Target, the DUF2914 domain-containing protein from a candidate division KSB1 bacterium: MKQLSVLALLGLALLTHSPAAAQEADSIRINRLVICTAVVDREPSGEATEFDATTPMLYCFTELDGAEGEVTHAWFQGDSLRSEVKLNKGRTGRWRTWSSKTMATEATGAWKVEVRDAAGHVLKSVHFTFGKTE

Starting nanobody, numbered sequentially along the chain: EVQLVESGGGLVQPGGSLRLSCAASGSISGIGVRAWYRQAPGKGRELVAGITNDGRIFYADSVKGRFTISRDNAKNTLYLQMNSLRPEDTAVYYCAFIRQSGWDDGPRDYWGQGTLVTVSS

A model of the two together, with the target as the first chain:
Amino acid sequence: MKQLSVLALLGLALLTHSPAAAQEADSIRINRLVICTAVVDREPSGEATEFDATTPMLYCFTELDGAEGEVTHAWFQGDSLRSEVKLNKGRTGRWRTWSSKTMATEATGAWKVEVRDAAGHVLKSVHFTFGKTE
Amino acid sequence: EVQLVESGGGLVQPGGSLRLSCAASGSISGIGVRAWYRQAPGKGRELVAGITNDGRIFYADSVKGRFTISRDNAKNTLYLQMNSLRPEDTAVYYCAFIRQSGWDDGPRDYWGQGTLVTVSS
Repeated sequence: MKQLSVLALLGLALLTHSPAAAQEADSIRINRLVICTAVVDREPSGEATEFDATTPMLYCFTELDGAEGEVTHAWFQGDSLRSEVKLNKGRTGRWRTWSSKTMATEATGAWKVEVRDAAGHVLKSVHFTFGKTE
Repeated sequence: EVQLVESGGGLVQPGGSLRLSCAASGSISGIGVRAWYRQAPGKGRELVAGITNDGRIFYADSVKGRFTISRDNAKNTLYLQMNSLRPEDTAVYYCAFIRQSGWDDGPRDYWGQGTLVTVSS
């Protein structure tokens, strides 16, 4: 009969050298969220909430803060998702990032962009109108 | 990494035509729009025409019906056919490859050196 010997120095012998650093990571927060006609030198230009239908492109600019991670800009025309842009917050602290959308002249009406975290939670949204003059 | 080189500018009389070319070299990724901009003396740089990655074409109102943008993906070349030229079209014309997104410390949009178009009698 062969004897069975098991040495269990594994998980229970692991002392609590676990670093505490990971639990201090901030969540991602949004300092600025705007729709604009351009981003120049990493800053928004032509910010507005209403845009003429002749505007060929719009940008969604975000200034993020907190932890590194993925965020998403989800562009909606009404309730219809038109574009999803995944963006990476590349460091802890303040981080500017933006996406763009080419705007067809007939894409009039109410729009929004949702900014979502990596888990898909909506952190913040911004609304704008395309193609109407008030 | 990416270099854009424009050609085809010059002096032309009102009503004339020119064709601009923009040859791109180097690795290209992350581009959302390939476009022509222009800058007249004393004015800001303005969009003239563009093509999105999914092939949608758009023009500034001032050039619709007179200018035609096109590209040859195999040659990595962007074109602007300019017909019925007016003195108001006089400008330095720039080719630009605009990134779909941007971020801190990220690469800039790509711009060519410009080619001068002068419309004068």

All structures and binding outcomes here are computed predictions, not measurements.

## Candidate 1

Q: Would V33S/G102L/W103F/D105E help or hurt the interaction with the target?

A: Hurt, badly, in the prediction. In the starting binder, Val33 in CDR1 rests on the target's Met57. In CDR3, Gly102 hydrogen-bonds to target Thr97 and Trp98, Trp103 lies against Trp95 and Thr97, and Asp105 forms a salt bridge with Arg91. The candidate has no reliable pose, and the blame cannot be divided among the mutations.

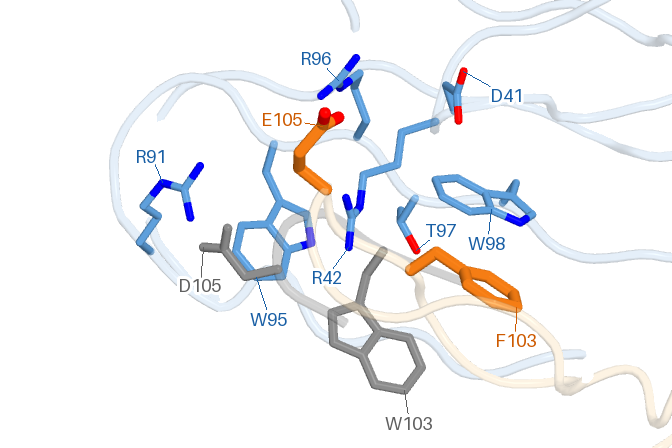
W103F/D105E laid onto the earlier pose near target Arg91, Trp95 and Thr97, with old side chains gray, new ones orange and target residues blue. Only one of the repeated predictions is pictured each time, with dashes for its possible hydrogen bonds; the discussion ignores those that don't recur across predictions.

## Candidate 2

Q: Would G102N strengthen how the binder grips the target?

A: No, the predicted grip weakens. Binder Gly102 pairs backbone to backbone with target Trp98, and with asparagine there the model finds no convincing placement. This pairing may depend on glycine's small size or its backbone freedom.

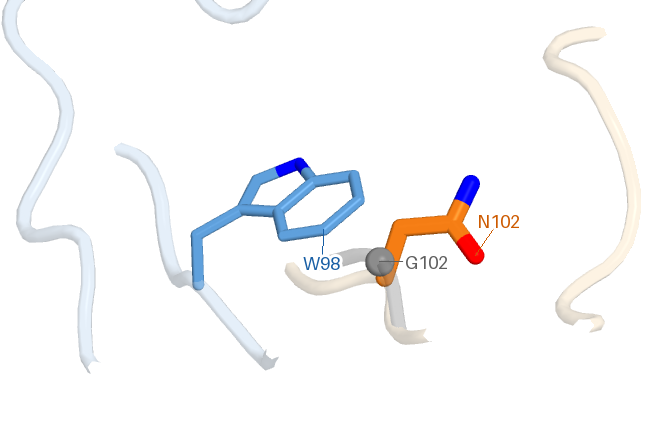
G102N beside target Trp98.

## Candidate 3

Q: What does S101G/D105P do to binding?

A: It severely impairs predicted binding. Binder Ser101 only grazes target Val85, Leu87, Trp98 and Ser99, while Asp105 pairs with Arg91. No dependable pose remains. Proline cannot make that salt bridge, and both mutations change how CDR3 can bend, so either could be responsible.

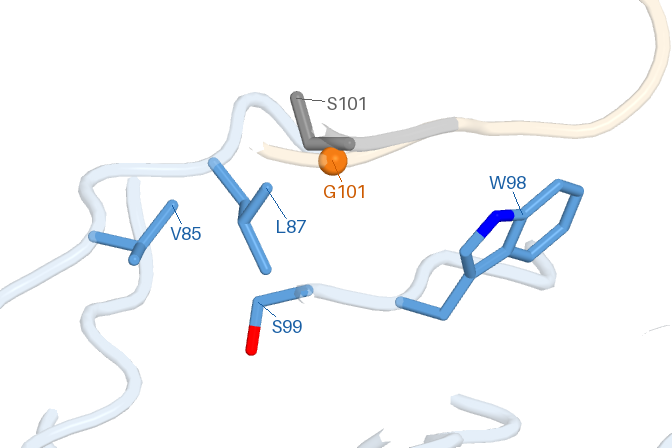
S101G near target Val85, Leu87, Trp98 and Ser99.

## Candidate 4

Q: Is Q100A expected to be affinity-enhancing or affinity-reducing?

A: Expected to be enhancing. Binder Gln100 in CDR3 hydrogen-bonds to target Ser100 through its backbone, and alanine does the same. The unchanged contacts do not explain the gain, though a short side chain may be cheaper to hold in place than a long, flexible one. Q100A is carried forward in the best design so far.

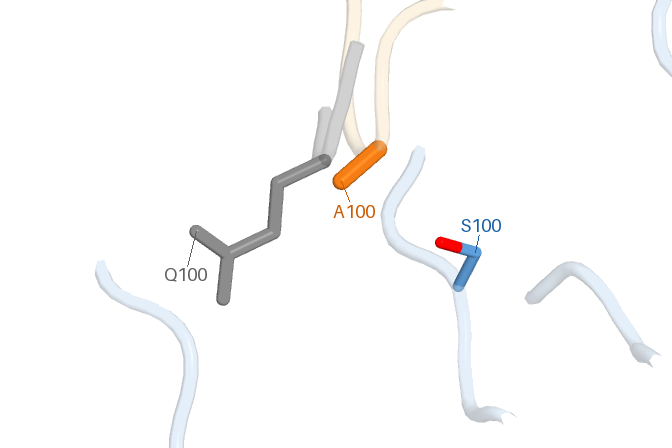
Q100A beside target Ser100.

## Candidate 5

Q: Would D54F/R108V help or hurt the interaction?

A: It is predicted to hurt greatly. Binder Asp54 in CDR2 sits against target Thr102, and Arg108 in CDR3 lies near the like-charged target Arg42. Removing that possible repulsion looks attractive, but the candidate cannot be placed with confidence. Both mutations trade a charge for a hydrophobic group, and their effects cannot be separated.

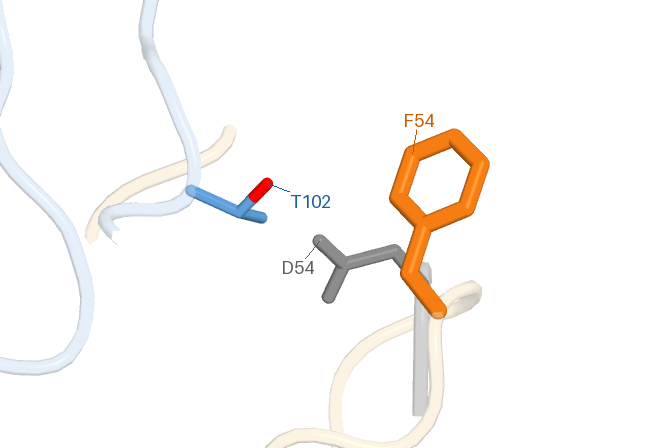
D54F laid onto the earlier pose near target Thr102.

## Candidate 6

Q: Would T52D/D54E/S101N/G106H strengthen the grip?

A: No, the modelled grip is weaker, and the binder adopts a different pose. Its positions 52 and 54 both leave target Thr102, with Asp52 only brushing Pro56. In CDR3, His106 lacks the backbone hydrogen bond that Gly106 makes to target Arg42. Binder Asn101 gains a bond to the backbone of target Thr102, apparently too little to compensate.

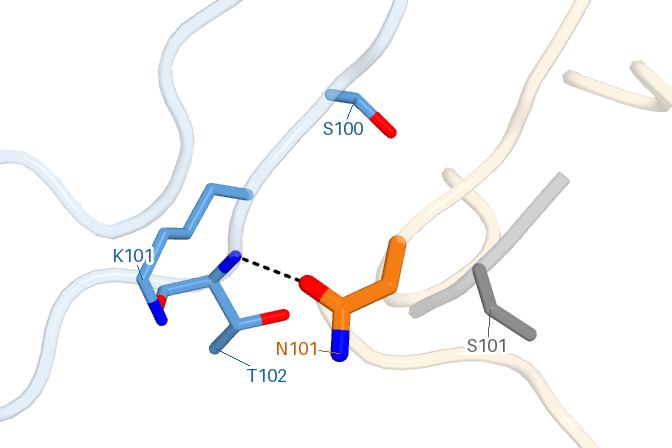
S101N near target Ser100, Lys101 and Thr102, with the old binder laid onto the new pose.

## Candidate 7

Q: How does G32Q affect binding?

A: It impairs predicted binding. Binder Gly32 in CDR1 lightly touches target Met57, whereas glutamine makes no lasting contact. A long polar side chain is probably a poor partner for this hydrophobic spot.

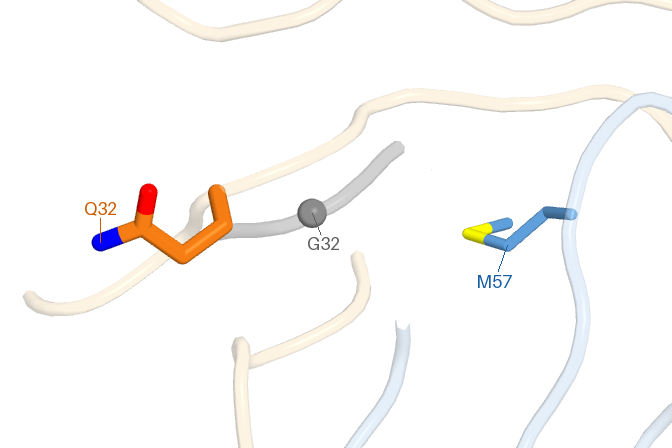
G32Q near target Met57.

## Candidate 8

Q: Is D54Q/G106N expected to enhance or reduce affinity?

A: Expected to reduce it sharply. Binder Asp54 touches target Thr102, and the backbone of Gly106 bonds to target Arg42. With both replaced, no trustworthy pose emerges. The same two positions change in candidate 6, so suspicion falls on them without distinguishing between them.

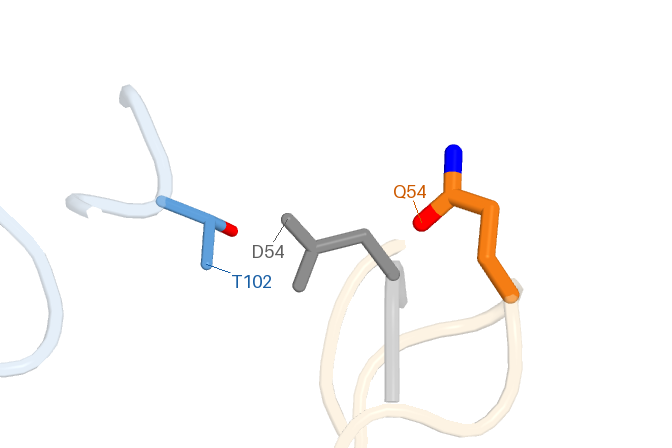
D54Q near target Thr102.

## Candidate 9

Q: Would I28T/R34T/N53S/W103D help or hurt?

A: Hurt, according to the model. Binder positions 28 and 34 in CDR1 and 53 in CDR2 have no stable target contact before or after. Asp103 keeps tryptophan's contacts with target Arg42, Trp95 and Thr97. Binder Asp104 even gains a backbone bond to Arg42, and Asp105 settles against Trp95. The contacts do not account for the decline.

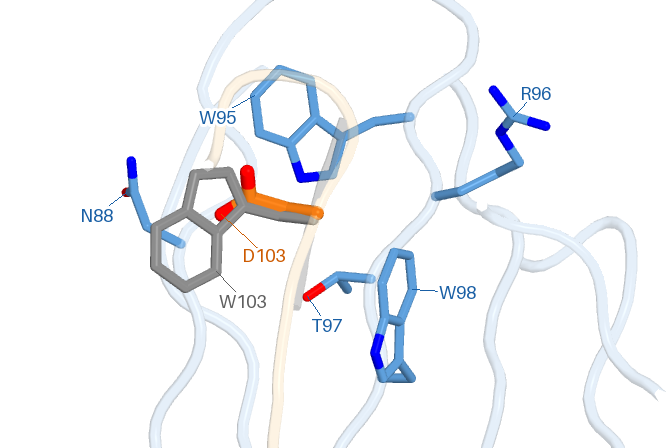
W103D near target Trp95, Arg96, Thr97 and Trp98.

## Candidate 10

Q: Would I98V/G102A tighten the binder's hold?

A: No, the predicted hold loosens. In CDR3, Val98 packs against target Met57 and Tyr59, where isoleucine only skims Tyr59. Ala102 keeps glycine's hydrogen bonds and also leans on target Trp98. However, the pose shifts. Framework Tyr37 and Arg45 reach the target's Thr37, Ala38 and Val40, while binder Thr52 leaves target Thr102 and binder Trp103 and Gly106 lose their bonds to Arg42. The new packing seems to cost more than it returns.

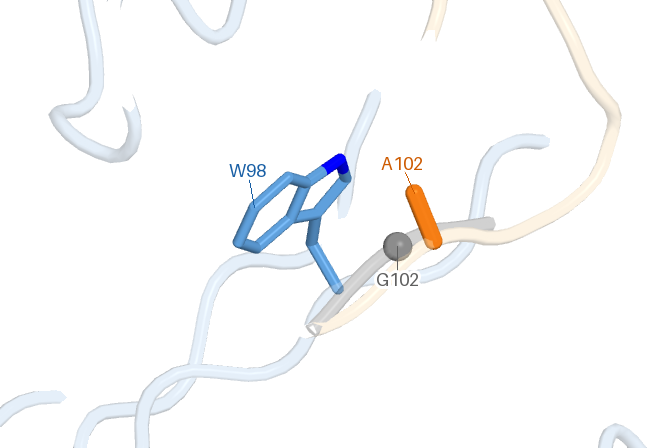
G102A beside target Trp98.

## Candidate 11

Q: What does D104N do to binding?

A: It greatly impairs computed binding. Binder Asp104 in CDR3 forms salt bridges with target Arg91 and Arg96, bonds to the Arg96 backbone and packs against Trp95 and Arg96. Asparagine is left with only hydrogen bonding to Arg96, and the pose shifts. Because the two side chains are nearly the same shape, the negative charge is very likely what matters.

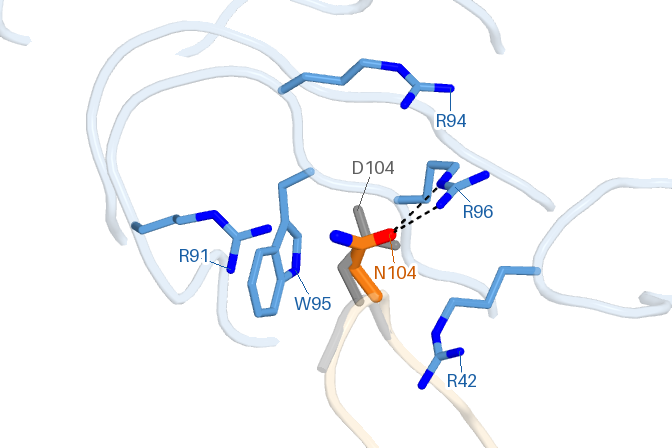
D104N near target Arg91, Trp95 and Arg96.

## Candidate 12

Q: Is F58I/I98F/R99P/W103S expected to be affinity-enhancing or affinity-reducing?

A: Expected to be strongly enhancing. Binder Phe98 now packs on target Val40, a good hydrophobic match. Ile58 in CDR2 stays on target Pro56, and Pro99, like the arginine before it, just brushes Tyr59, though it may stiffen CDR3. Ser103 preserves the contacts with target Arg42, Trp95 and Thr97, so they do not require a large ring.

Elsewhere, binder Asp104 and Arg108 gain contact with target Arg42 and Asp105 with Trp95, while Thr52 leaves Thr102. The Asp104 and Asp105 gains also appear in candidate 9, so they are unlikely to be the whole explanation. No single mutation can be credited, and all four join Q100A in the best design so far.

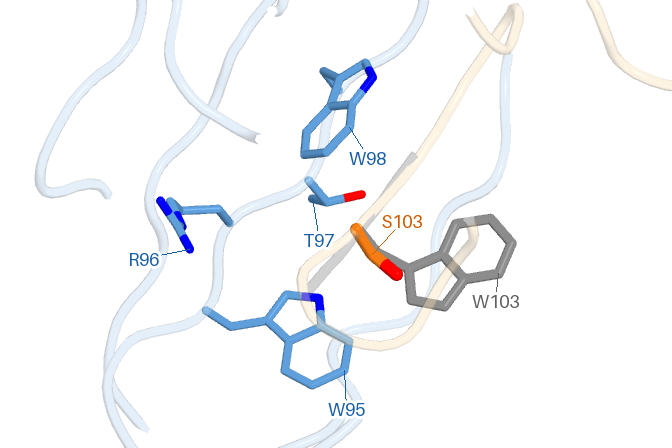
W103S near target Trp95, Arg96, Thr97 and Trp98.

## Candidate 13

Q: Would G30S/G32V help or hurt the interaction?

A: Help, in the prediction. Binder Val32 packs against target Met57, which glycine hardly reaches, and binder Thr52 gives up its own contact with Met57. Position 30 in CDR1 stays off the target. Binder Asp109 gains a bond to the backbone of target Arg42, and framework Trp111 meets Val40. A compact hydrophobic group plausibly suits Met57 better than the glutamine of candidate 7, although G32V is not tested alone. Both mutations are carried forward.

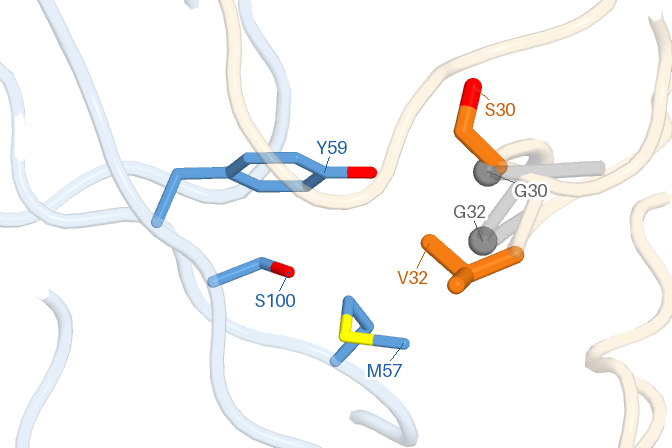
G30S/G32V near target Met57, Tyr59 and Ser100.

## Candidate 14

Q: Would G106I strengthen the grip?

A: No, the predicted grip is much weaker. Ile106 loses the backbone bond that glycine makes to target Arg42. The damage spreads along CDR3: binder Ser103 also lets go of Arg42, and the salt bridges from Asp105 to target Arg91 and from Arg108 to target Asp41 disappear. Glycine probably permits a loop shape that larger residues resist, which also fits the histidine and asparagine candidates.

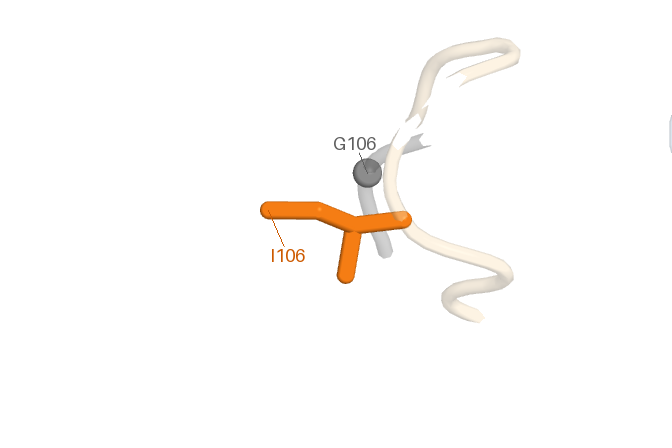
G106I, with no target residue close enough to be drawn.

## Candidate 15

Q: How does F98M/D109M affect binding?

A: It impairs modelled binding severely. Binder Met98 loses phenylalanine's packing on target Val40 and only grazes Tyr59. Asp109 in CDR3 rests on Val40 and bonds to the backbone of target Asp41 and Arg42, whereas methionine lies against Val39 and Tyr59 instead. Binder Arg108 also loses its salt bridge to Asp41, and Thr52 leaves Pro56. The new hydrophobic contacts appear to be a poor exchange for this network.

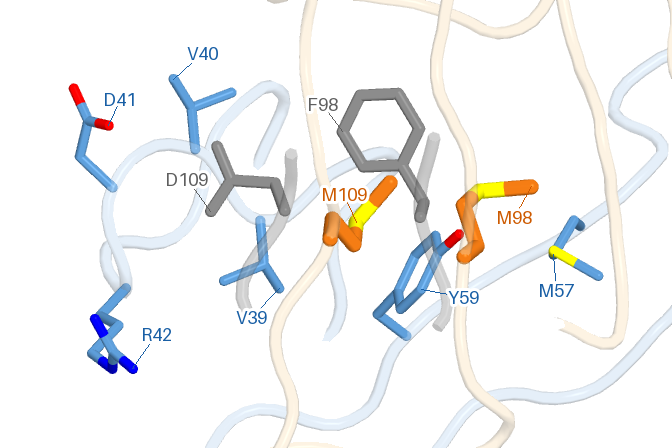
F98M/D109M near target Val39, Val40, Asp41, Arg42 and Tyr59.

## Candidate 16

Q: Is V32M/T52I/R56F/R108N expected to enhance or reduce affinity?

A: Expected to reduce it greatly. Binder Met32 loses valine's contact with target Met57, while Ile52 moves from Pro56 to Met57 and Thr102. Arg56 in CDR2 lies on target Pro56 and bonds to the backbone of Thr54 and Met103, and phenylalanine keeps none of this. Asn108 escapes the like-charge pairing and bonds to the backbone of target Arg42, but forfeits the Asp41 salt bridge. Binder Asp109 and Trp111 lose their hold on Arg42 and Val40, respectively. The losses are too widespread to pin on one mutation.

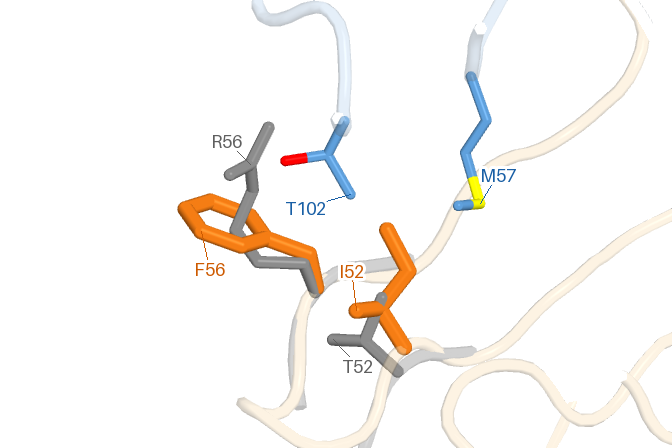
T52I/R56F near target Met57 and Thr102, with the old binder laid onto the new pose.

## Candidate 17

Q: Would R56Y/S103Y help or hurt?

A: It is predicted to hurt considerably. Binder Tyr56 touches target Ala104 but lacks arginine's bonds to the target backbone. Tyr103 still lies on target Trp95 and Thr97, yet loses the backbone bond to Arg42. The pose shifts, parting binder Thr52 from Pro56, Asp105 from Trp95 and Asp109 from Val40. Earlier designs accommodate tryptophan at 103, so bulk alone is an uncertain explanation, and the loss of Arg56 may matter as much.

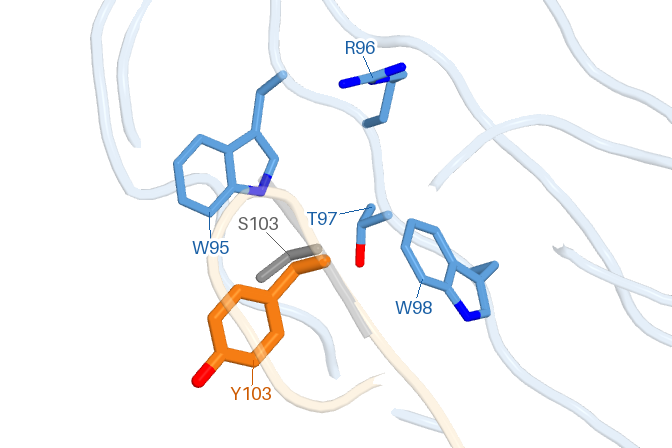
S103Y near target Trp95, Arg96, Thr97 and Trp98.

## The best design overall

Candidate 13 is the best design. It carries G30S/G32V/F58I/I98F/R99P/Q100A/W103S, has a confidently modelled interface and is predicted to bind far better than the starting nanobody.

Final sequence: EVQLVESGGGLVQPGGSLRLSCAASGSISSIVVRAWYRQAPGKGRELVAGITNDGRIIYADSVKGRFTISRDNAKNTLYLQMNSLRPEDTAVYYCAFFPASGSDDGPRDYWGQGTLVTVSS

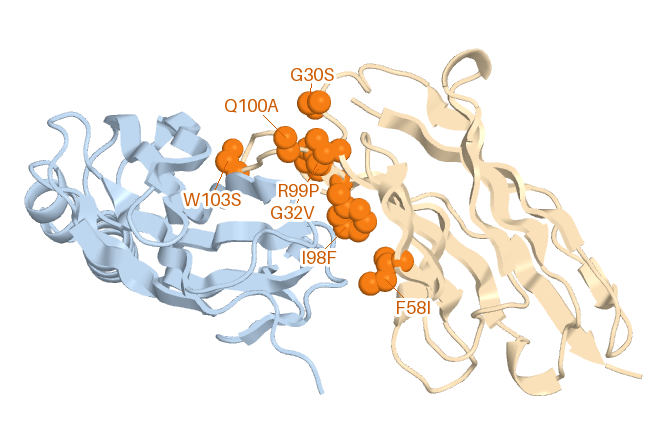
The whole final complex, with the target pale blue, the binder pale orange and side chains that differ from the start as orange spheres.

## What this target wants

The predictions favor a CDR3 that lays its backbone along the target strand from Arg96 to Ser100. Small binder residues suit this job: alanine at 100, glycine at 102 and, with less direct evidence, serine at 103. Glycine at 106 appears to let the loop reach target Arg42 as well.

They also favor negative charge facing target Arg91 and Arg96, most clearly binder Asp104, supported by Asp105. Binder Arg108 and Asp109 engage target Asp41 and Arg42, and Arg56 bonds to the backbone of target Thr54 and Met103. Around these polar contacts, the preferred design covers target Met57 with Val32 and Val33, Pro56 with Thr52, and Val40 with Phe98 and Trp111.

The clearest things to avoid, by these predictions, are neutralizing binder Asp104 and enlarging Gly102 or Gly106. Long side chains at 32 also fare poorly. Replacing Asp54, Arg56, Arg108 or Asp109 looks risky, although each is changed only alongside other mutations.